The target is the ribonuclease P protein component from Hyphomicrobiales.

Target sequence: MPKIADGLDVMRRRADFVAATRDAVKIGGPLVGLQMRDRSDPAAPPRVGFTVTKRVGGAVERNRMKRRLRVAARLAIAPSARPGCDYVLVARRAVLDAEFARIVRDVGDALRRAHGRADRGPSDRASAAPPPPA

Starting nanobody, numbered sequentially along the chain: QVQLQESGGGLVQAGGSLRLSCAASGTTVSSVNTGWYRQAPGKEREFVATISKKGNTFYADSVKGRFTISRDNAKNTVYLQMNSLKPEDTAVYYCAVGRDDRTREDYWGQGTQVTVSS

In silico complex, binder last:
């Protein structure tokens, strides 16, 4: 079950969501927030997670938002996801009824910004990808 | 200590196939995640494919549908089957085993050259 697309695993453990909140690059966006955590494991497949809190809707509404974000992640995250990274989409209520193409675009924009920030940060060193052998 | 030995590289015509092997010692390939990376001259190293210890696979978009990563636990070896090769696949290919939740060490092979002529 729990693959979104193309080997992109779904995060399930609460500890992984806590780590993503604590140790992530965080990008805000109009429809979604994105938390990106680099686990510094170059051989691990990427994972995606979804945070849709009770503050943004009731159970039926939250399930719809989560379903829309799962498809958006397949389209916008999976093609450019990096090994060893966790990507958590944090829903805003607007996801419920926004035009789907806009959701995909905003997720993609957040991903590009997260990757750009990570590439400029101190974690772009050896723990992400060691230098090639001589 | 963990050691990785790559093999299977060489010169091949565009459209051809190669199978790369990454034989591991000092670890069991079923207990670690394993990945393939490549680096062309003058370019940054880029991700190619991974296989998790549970057997889940993930591919870079540029190789998806053409390359297949697999694992043979009995031989303690991870493979990269490369089909429909293109000149832009020319690179040194490296295998790596990475950390799980508890380890802090990554291990890399020496690399094997793949050259795809047009």
């Amino acid at each position: 079950m729990p693959k979104i697309a193309d080997g992109l695993d779904v995060m399930r453990r609460r500890a992984d969501f806590v780590a993503a909140t604590r140790d992530a690059v965080k990008i805000g966006g109009p429809l979604v927030g994105l938390q990106m955590r680099d686990r510094s494991d170059p051989a691990a497949p990427p994972r995606v997670g979804f945070t849709v809190t009770k503050r943004v809707g009731g159970a039926v509404e939250r399930n719809r938002m989560k379903r829309r974000l799962r498809v958006a992640a397949r389209l916008a995250i999976a093609p450019s996801a990096r090994p060893g990274c966790d990507y958590v989409l944090v829903a805003r209520r607007a996801v419920l009824d926004a035009e789907f193409a806009r959701i995909v675009r905003d997720v993609g924009d957040a991903l590009r910004r997260a990757h750009g920030r990570a590439d400029r940060g101190p974690s772009d060193r050896a723990s992400a990808a060691p230098p090639p052998p001589a | 200590q963990v050691q990785l030995q790559e093999s299977g590289g060489g010169l091949v015509q565009a459209g051809g196939s190669l199978r790369l092997s990454c034989a591991a010692s000092g670890t069991t390939v079923s207990s670690v995640n394993t990945g393939w990376y490549r680096q062309a001259p003058g370019k940054e190293r880029e991700f190619v494919a991974t296989i998790s210890k549970k057997g889940n696979t993930f591919y870079a978009d540029s190789v998806k549908g053409r390359f297949t990563i697999s694992r043979d636990n009995a031989k303690n070896t991870v493979y990269l089957q490369m089909n429909s090769l293109k000149p832009e696949d020319t690179a040194v290919y490296y295998c790596a085993v990475g950390r799980d939740d508890r380890t802090r060490e990554d291990y890399w092979g020496q690399g094997t050259q793949v050259t795809v002529s047009s």

All structures here are computed, and every effect on binding is a judgment of a predicted interface rather than a measurement.

## Trial 1: T50F

T50F replaces a small polar side chain in the binder's CDR2 with an aromatic ring. The starting design, our first running best, has no reliable placement on the target, so we cannot say what T50 touches. The predicted effect on affinity is detrimental. The variant has no reliable placement either, leaving no contacts to explain the result.

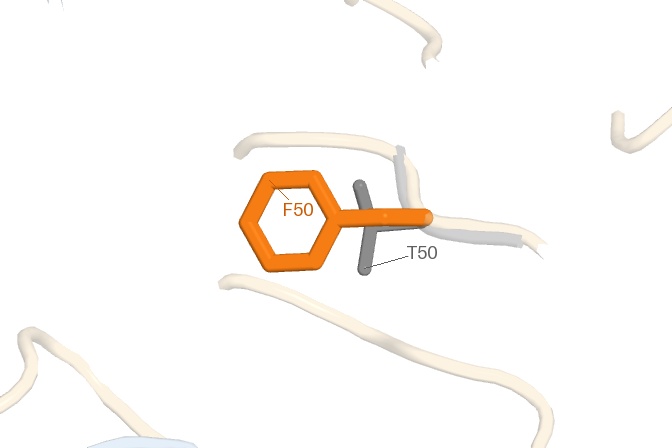
T50F in superimposed designs, with the old side chain gray and the new one orange; target residues, blue in these close-ups, are too distant to appear here. In every panel, a dashed line is a polar contact in that particular model; the text follows the consensus of the predictions, so the two can differ.

## Trial 2: D100I

D100I exchanges a CDR3 carboxylate, whose partners are unknown, for a branched hydrocarbon. In the prediction, it underperforms the running best. Removing this charge leaves the binding mode unresolved.

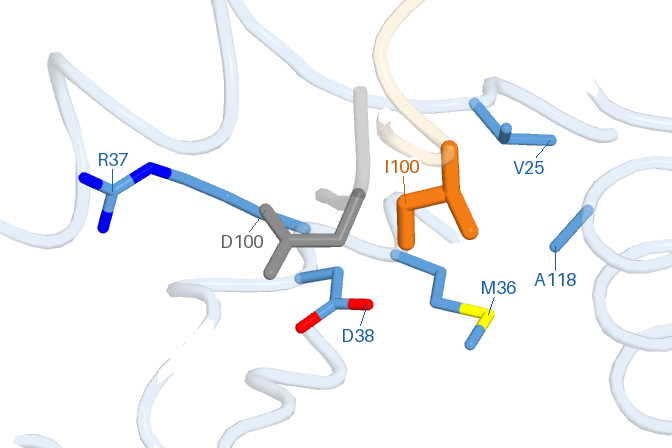
D100I in superimposed designs, with target V25, M36, R37, D38 and A118.

## Trial 3: N56R

N56R puts a long, positive side chain in CDR2, where the asparagine has no established contacts. The variant is expected to associate less readily than the running best. Arginine can pair with acidic groups, but no trustworthy complex emerges to show such a pairing.

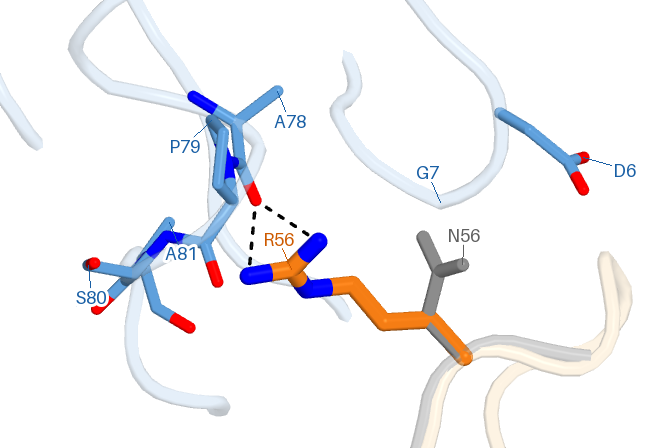
N56R in superimposed designs, with target D6, G7 and A78 through A81.

## Trial 4: F58I/A96S/G98P

F58I/A96S/G98P removes a ring from CDR2 and adds a hydroxyl and a backbone constraint to CDR3. None of the old residues has known partners. With these substitutions in place, the binder is predicted to hold the target more loosely. Its position remains uncertain, and we cannot separate the three effects.

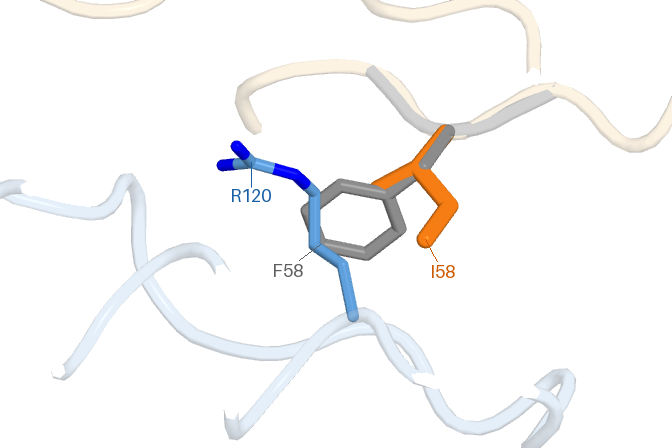
F58I in superimposed designs, with target R120.

## Trial 5: T50W

T50W tries the largest aromatic side chain at the CDR2 threonine, whose contacts are still undefined. It yields a looser binder in the model. Like phenylalanine, tryptophan fails to settle the starting design onto the target.

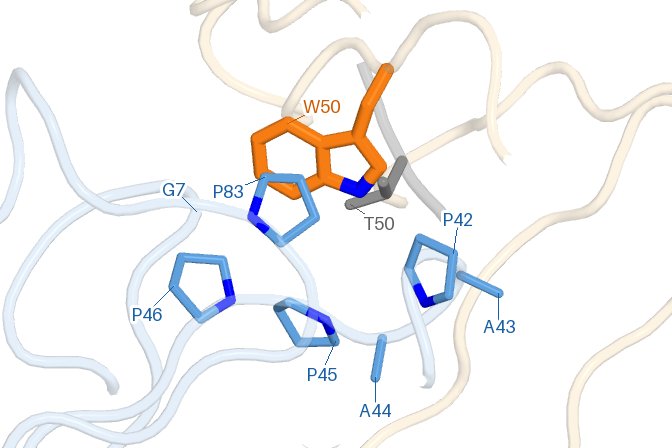
T50W with target G7, P42 through P46, and P83.

## Trial 6: T57Y/Y59L/D100L

T57Y/Y59L/D100L shifts an aromatic ring along CDR2 and removes a CDR3 charge, all at positions without assigned contacts. The variant is computed to bind less strongly than the running best. No dependable complex appears to explain why, and we still hold the starting design.

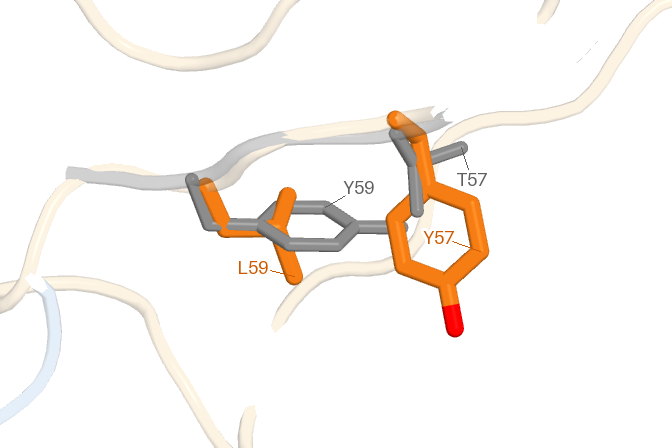
T57Y/Y59L in superimposed designs, with no target residue near enough to draw.

## Trial 7: V97A

V97A trims a side chain at the base of CDR3, where the valine has no known target partner. The predicted effect on affinity is beneficial, and this variant becomes the running best.

We now have a credible complex, with the binder against the target loop around P42 and A43. Binder A97 only grazes target A43, so direct contact hardly explains the gain. The smaller residue may instead let CDR3 adopt a more suitable shape.

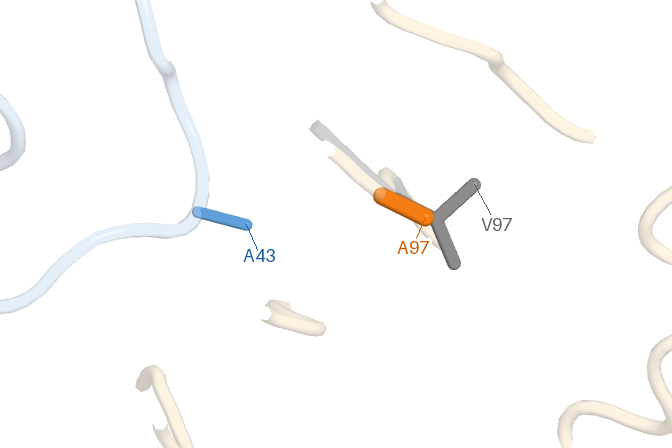
V97A with target A43.

## Trial 8: D106L

D106L makes a CDR3 position hydrophobic; the aspartate rests against target P42. The variant falls far below the running best in the prediction. The complex is no longer well defined. Leucine might seem a natural partner for a proline ring, but apparently this position needs more than a nonpolar surface.

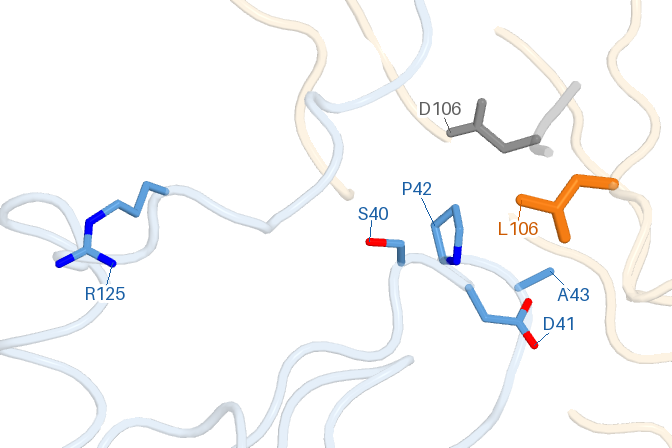
D106L with target S40 through A43 and R125.

## Trial 9: T50Y

T50Y places a phenol ring where the binder's threonine now contacts target A43. The variant is expected to associate much less readily than the running best. Its placement becomes unreliable, perhaps because this binding arrangement cannot accommodate a ring there.

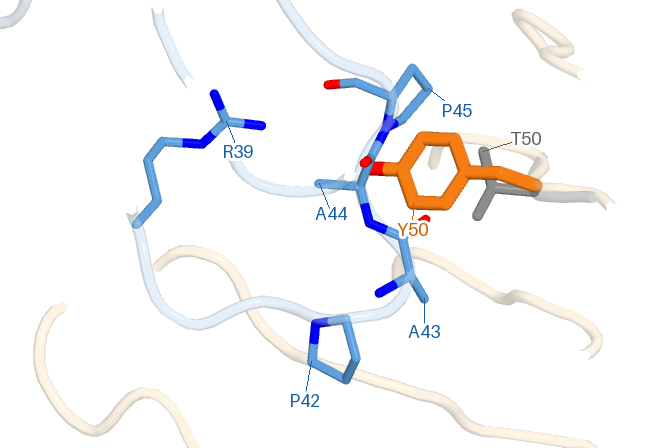
T50Y in superimposed designs, with target R39 and P42 through P45.

## Trial 10: N56H

N56H replaces a CDR2 amide that lies against target K3 and hydrogen-bonds to target D9. With histidine in place, the binder is predicted to hold the target far more loosely. No clear binding mode survives. The ring may be unable to reproduce the amide's hydrogen bond in this arrangement.

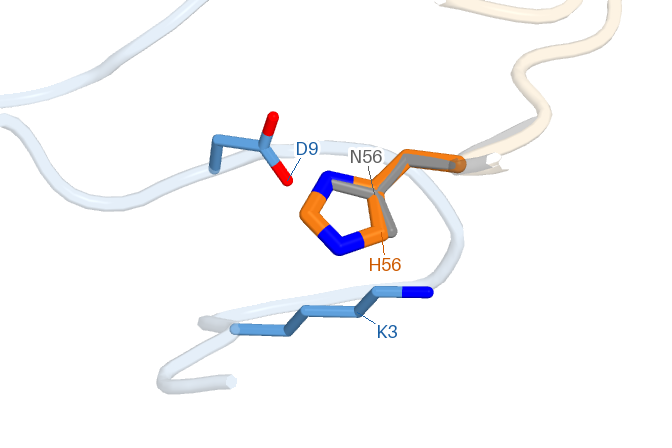
N56H in superimposed designs, with target K3 and D9.

## Trial 11: F58L

F58L shrinks a CDR2 side chain nestled among target G7, P45, P46 and A81. It yields a much looser binder in the model. The docking becomes uncertain, which suggests that this arrangement relies on the broad ring to bridge several target loops.

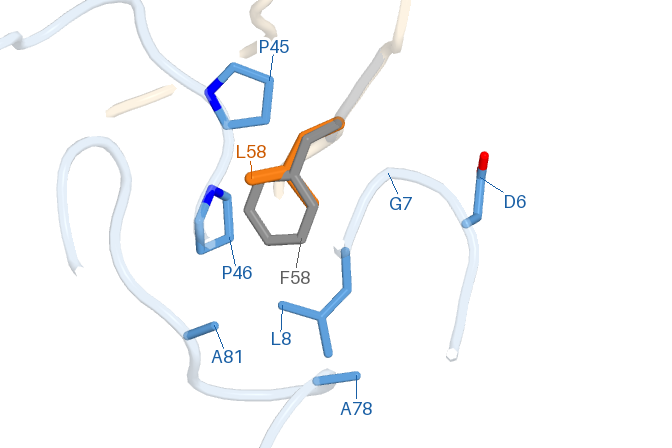
F58L in superimposed designs, with target D6, G7, L8, P45, P46, A78 and A81.

## Trial 12: N56H/F58L/D106P

N56H/F58L/D106P combines the last two substitutions with a proline in CDR3. In the running best, N56 meets target K3 and D9, F58 meets G7, P45, P46 and A81, and D106 meets P42. The variant is computed to bind more strongly and becomes the running best.

The binder shifts on the target. H56 now lies against target D6 and G7, L58 against P46, R82 and P83, and P106 against P42. Binder T50 reaches target P83, and binder K64 hydrogen-bonds to the backbone of target P79. In exchange, binder N33 and T57 lose hydrogen bonds to target D41 and G7, and binder S52 leaves target P45.

Two substitutions that hurt separately thus belong to a favorable set, probably because the shift gives them different surroundings. Proline may help by stiffening CDR3, but it is never tested alone, so the credit belongs to the combination.

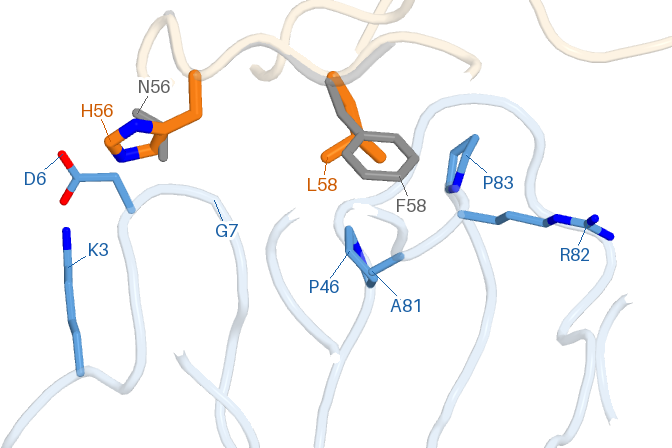
N56H/F58L in superimposed designs, with target K3, D6, G7, P46 and A81 through P83.

## Trial 13: N33L/L58H/R99L

N33L/L58H/R99L alters all three CDRs. N33 touches target A43 and A44, L58 touches P46, R82 and P83, and R99 lies against D41 while hydrogen-bonding to the S40 backbone. The predicted effect on affinity is severely detrimental.

The model can no longer place the binder with confidence. Leucine cannot supply arginine's hydrogen bond, and histidine brings polarity to a proline-rich patch. Either could matter, as could the change at position 33.

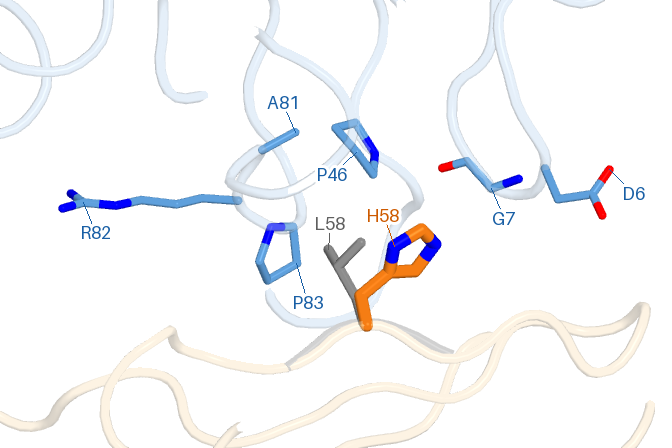
L58H in superimposed designs, with target D6, G7, P46 and A81 through P83.

## Trial 14: G98N

G98N adds a side chain to a CDR3 glycine that only brushes target D41 and A43. The variant badly underperforms the running best in the prediction. It loses its defined placement, possibly because the loop needs glycine's small size or backbone freedom.

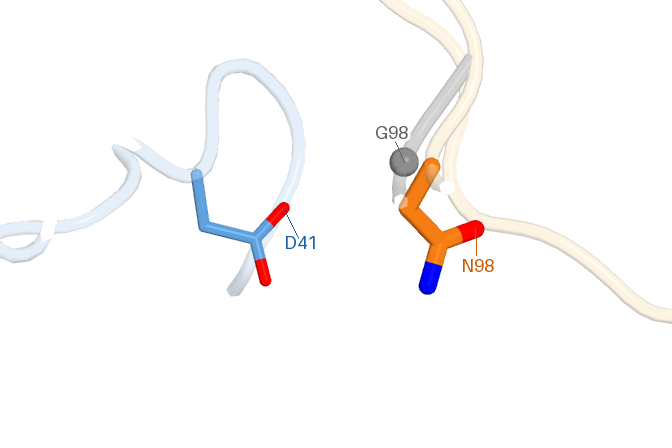
G98N in superimposed designs, with target D41.

## Trial 15: T50Y

T50Y returns, now replacing a threonine that touches both target A43 and P83. The variant is expected to associate more readily and becomes the running best.

Y50 keeps both partners. Binder N33 gains a hydrogen bond to the backbone of target A43 while leaving A44. Framework residues E44 and F47 reach target P122 and R82, respectively, and L58 moves off R82 and P83. Compare trial 9: the shift in trial 12 has probably created a space where the ring can lie between two target loops.

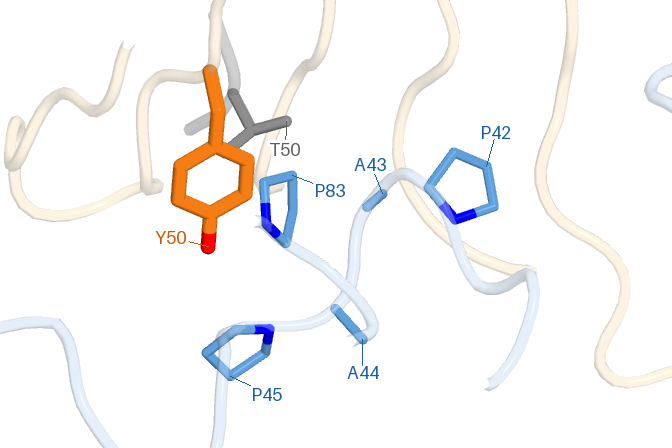
T50Y with target P42 through P45 and P83.

## Trial 16: L58M

L58M substitutes a longer, unbranched side chain for the leucine that now contacts target P46 and A81. With methionine in place, the binder is predicted to hold the target much more loosely.

M58 keeps P46 but trades A81 for P83. Binder D61 gains a hydrogen bond to target S80, while binder E44 loses target P122. These modest changes do not fully explain the large drop, though compact leucine may fit this arrangement better than flexible methionine.

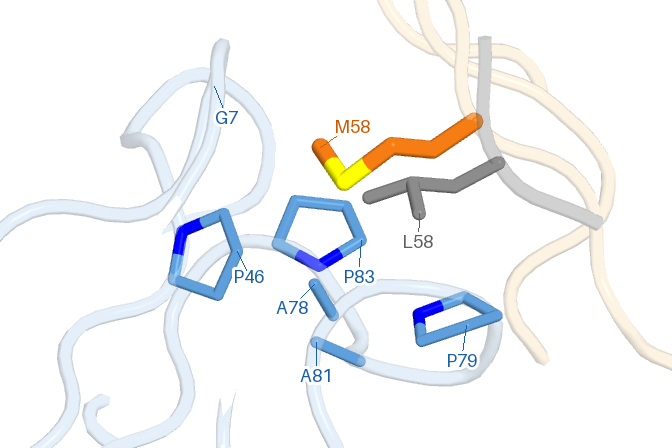
L58M with target G7, P46, A78, P79, A81 and P83.

## Trial 17: Y50K

Y50K replaces the ring contacting target A43 and P83 with a flexible, charged chain. It yields a far looser binder in the model. No reliable complex remains. Lysine probably covers these nonpolar residues poorly, and it would bring a positive charge near target R82.

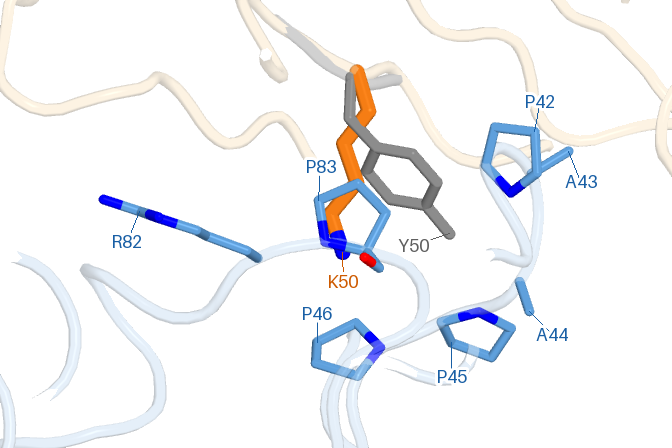
Y50K in superimposed designs, with target P42 through P46, R82 and P83.

## What the target wants

The overall best design comes from trial 15 and carries T50Y/N56H/F58L/V97A/D106P. It has a confidently modelled interface and is predicted to bind far better than the start.

Final sequence: QVQLQESGGGLVQAGGSLRLSCAASGTTVSSVNTGWYRQAPGKEREFVAYISKKGHTLYADSVKGRFTISRDNAKNTVYLQMNSLKPEDTAVYYCAAGRDDRTREPYWGQGTQVTVSS

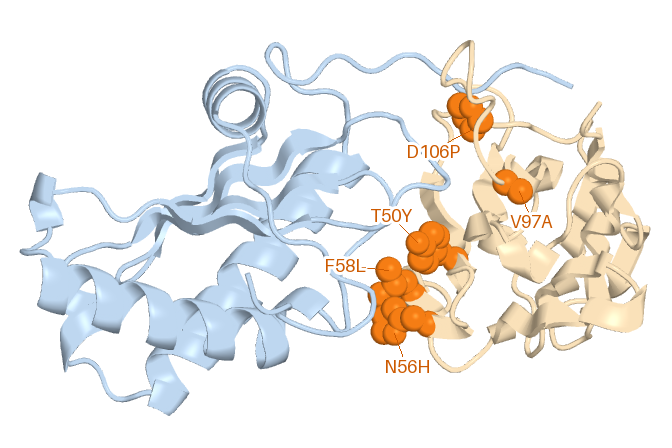
The whole final complex, with the target pale blue, the binder pale orange and the side chains that differ from the start as orange spheres.

The predictions favor close packing on the target's proline-rich loops. Target P42 is surrounded by binder Y37, A96, P106 and W108, and W108 also reaches target P131. Binder Y50 spans target A43 and P83, F47 covers R82 and P83, and L58 fits against P46 and A81. At the edges, binder H56 meets target D6 and G7, and E44 meets P122.

Polar groups complete the modelled interface. Binder N33 and Y37 hydrogen-bond to the backbone of target A43 and P42, respectively. Binder K64 hydrogen-bonds to target S80, and R99 forms a salt bridge with target D41.

In this arrangement, the predictions favor tyrosine at binder position 50, leucine at 58, small residues at 97 and 98, and H56 and P106 retained together with L58. They disfavor lysine at 50, methionine at 58, asparagine at 98 and the N33L/L58H/R99L set. These preferences depend on context: Y50, H56 and L58 each lower predicted affinity when introduced singly before the binder shifts.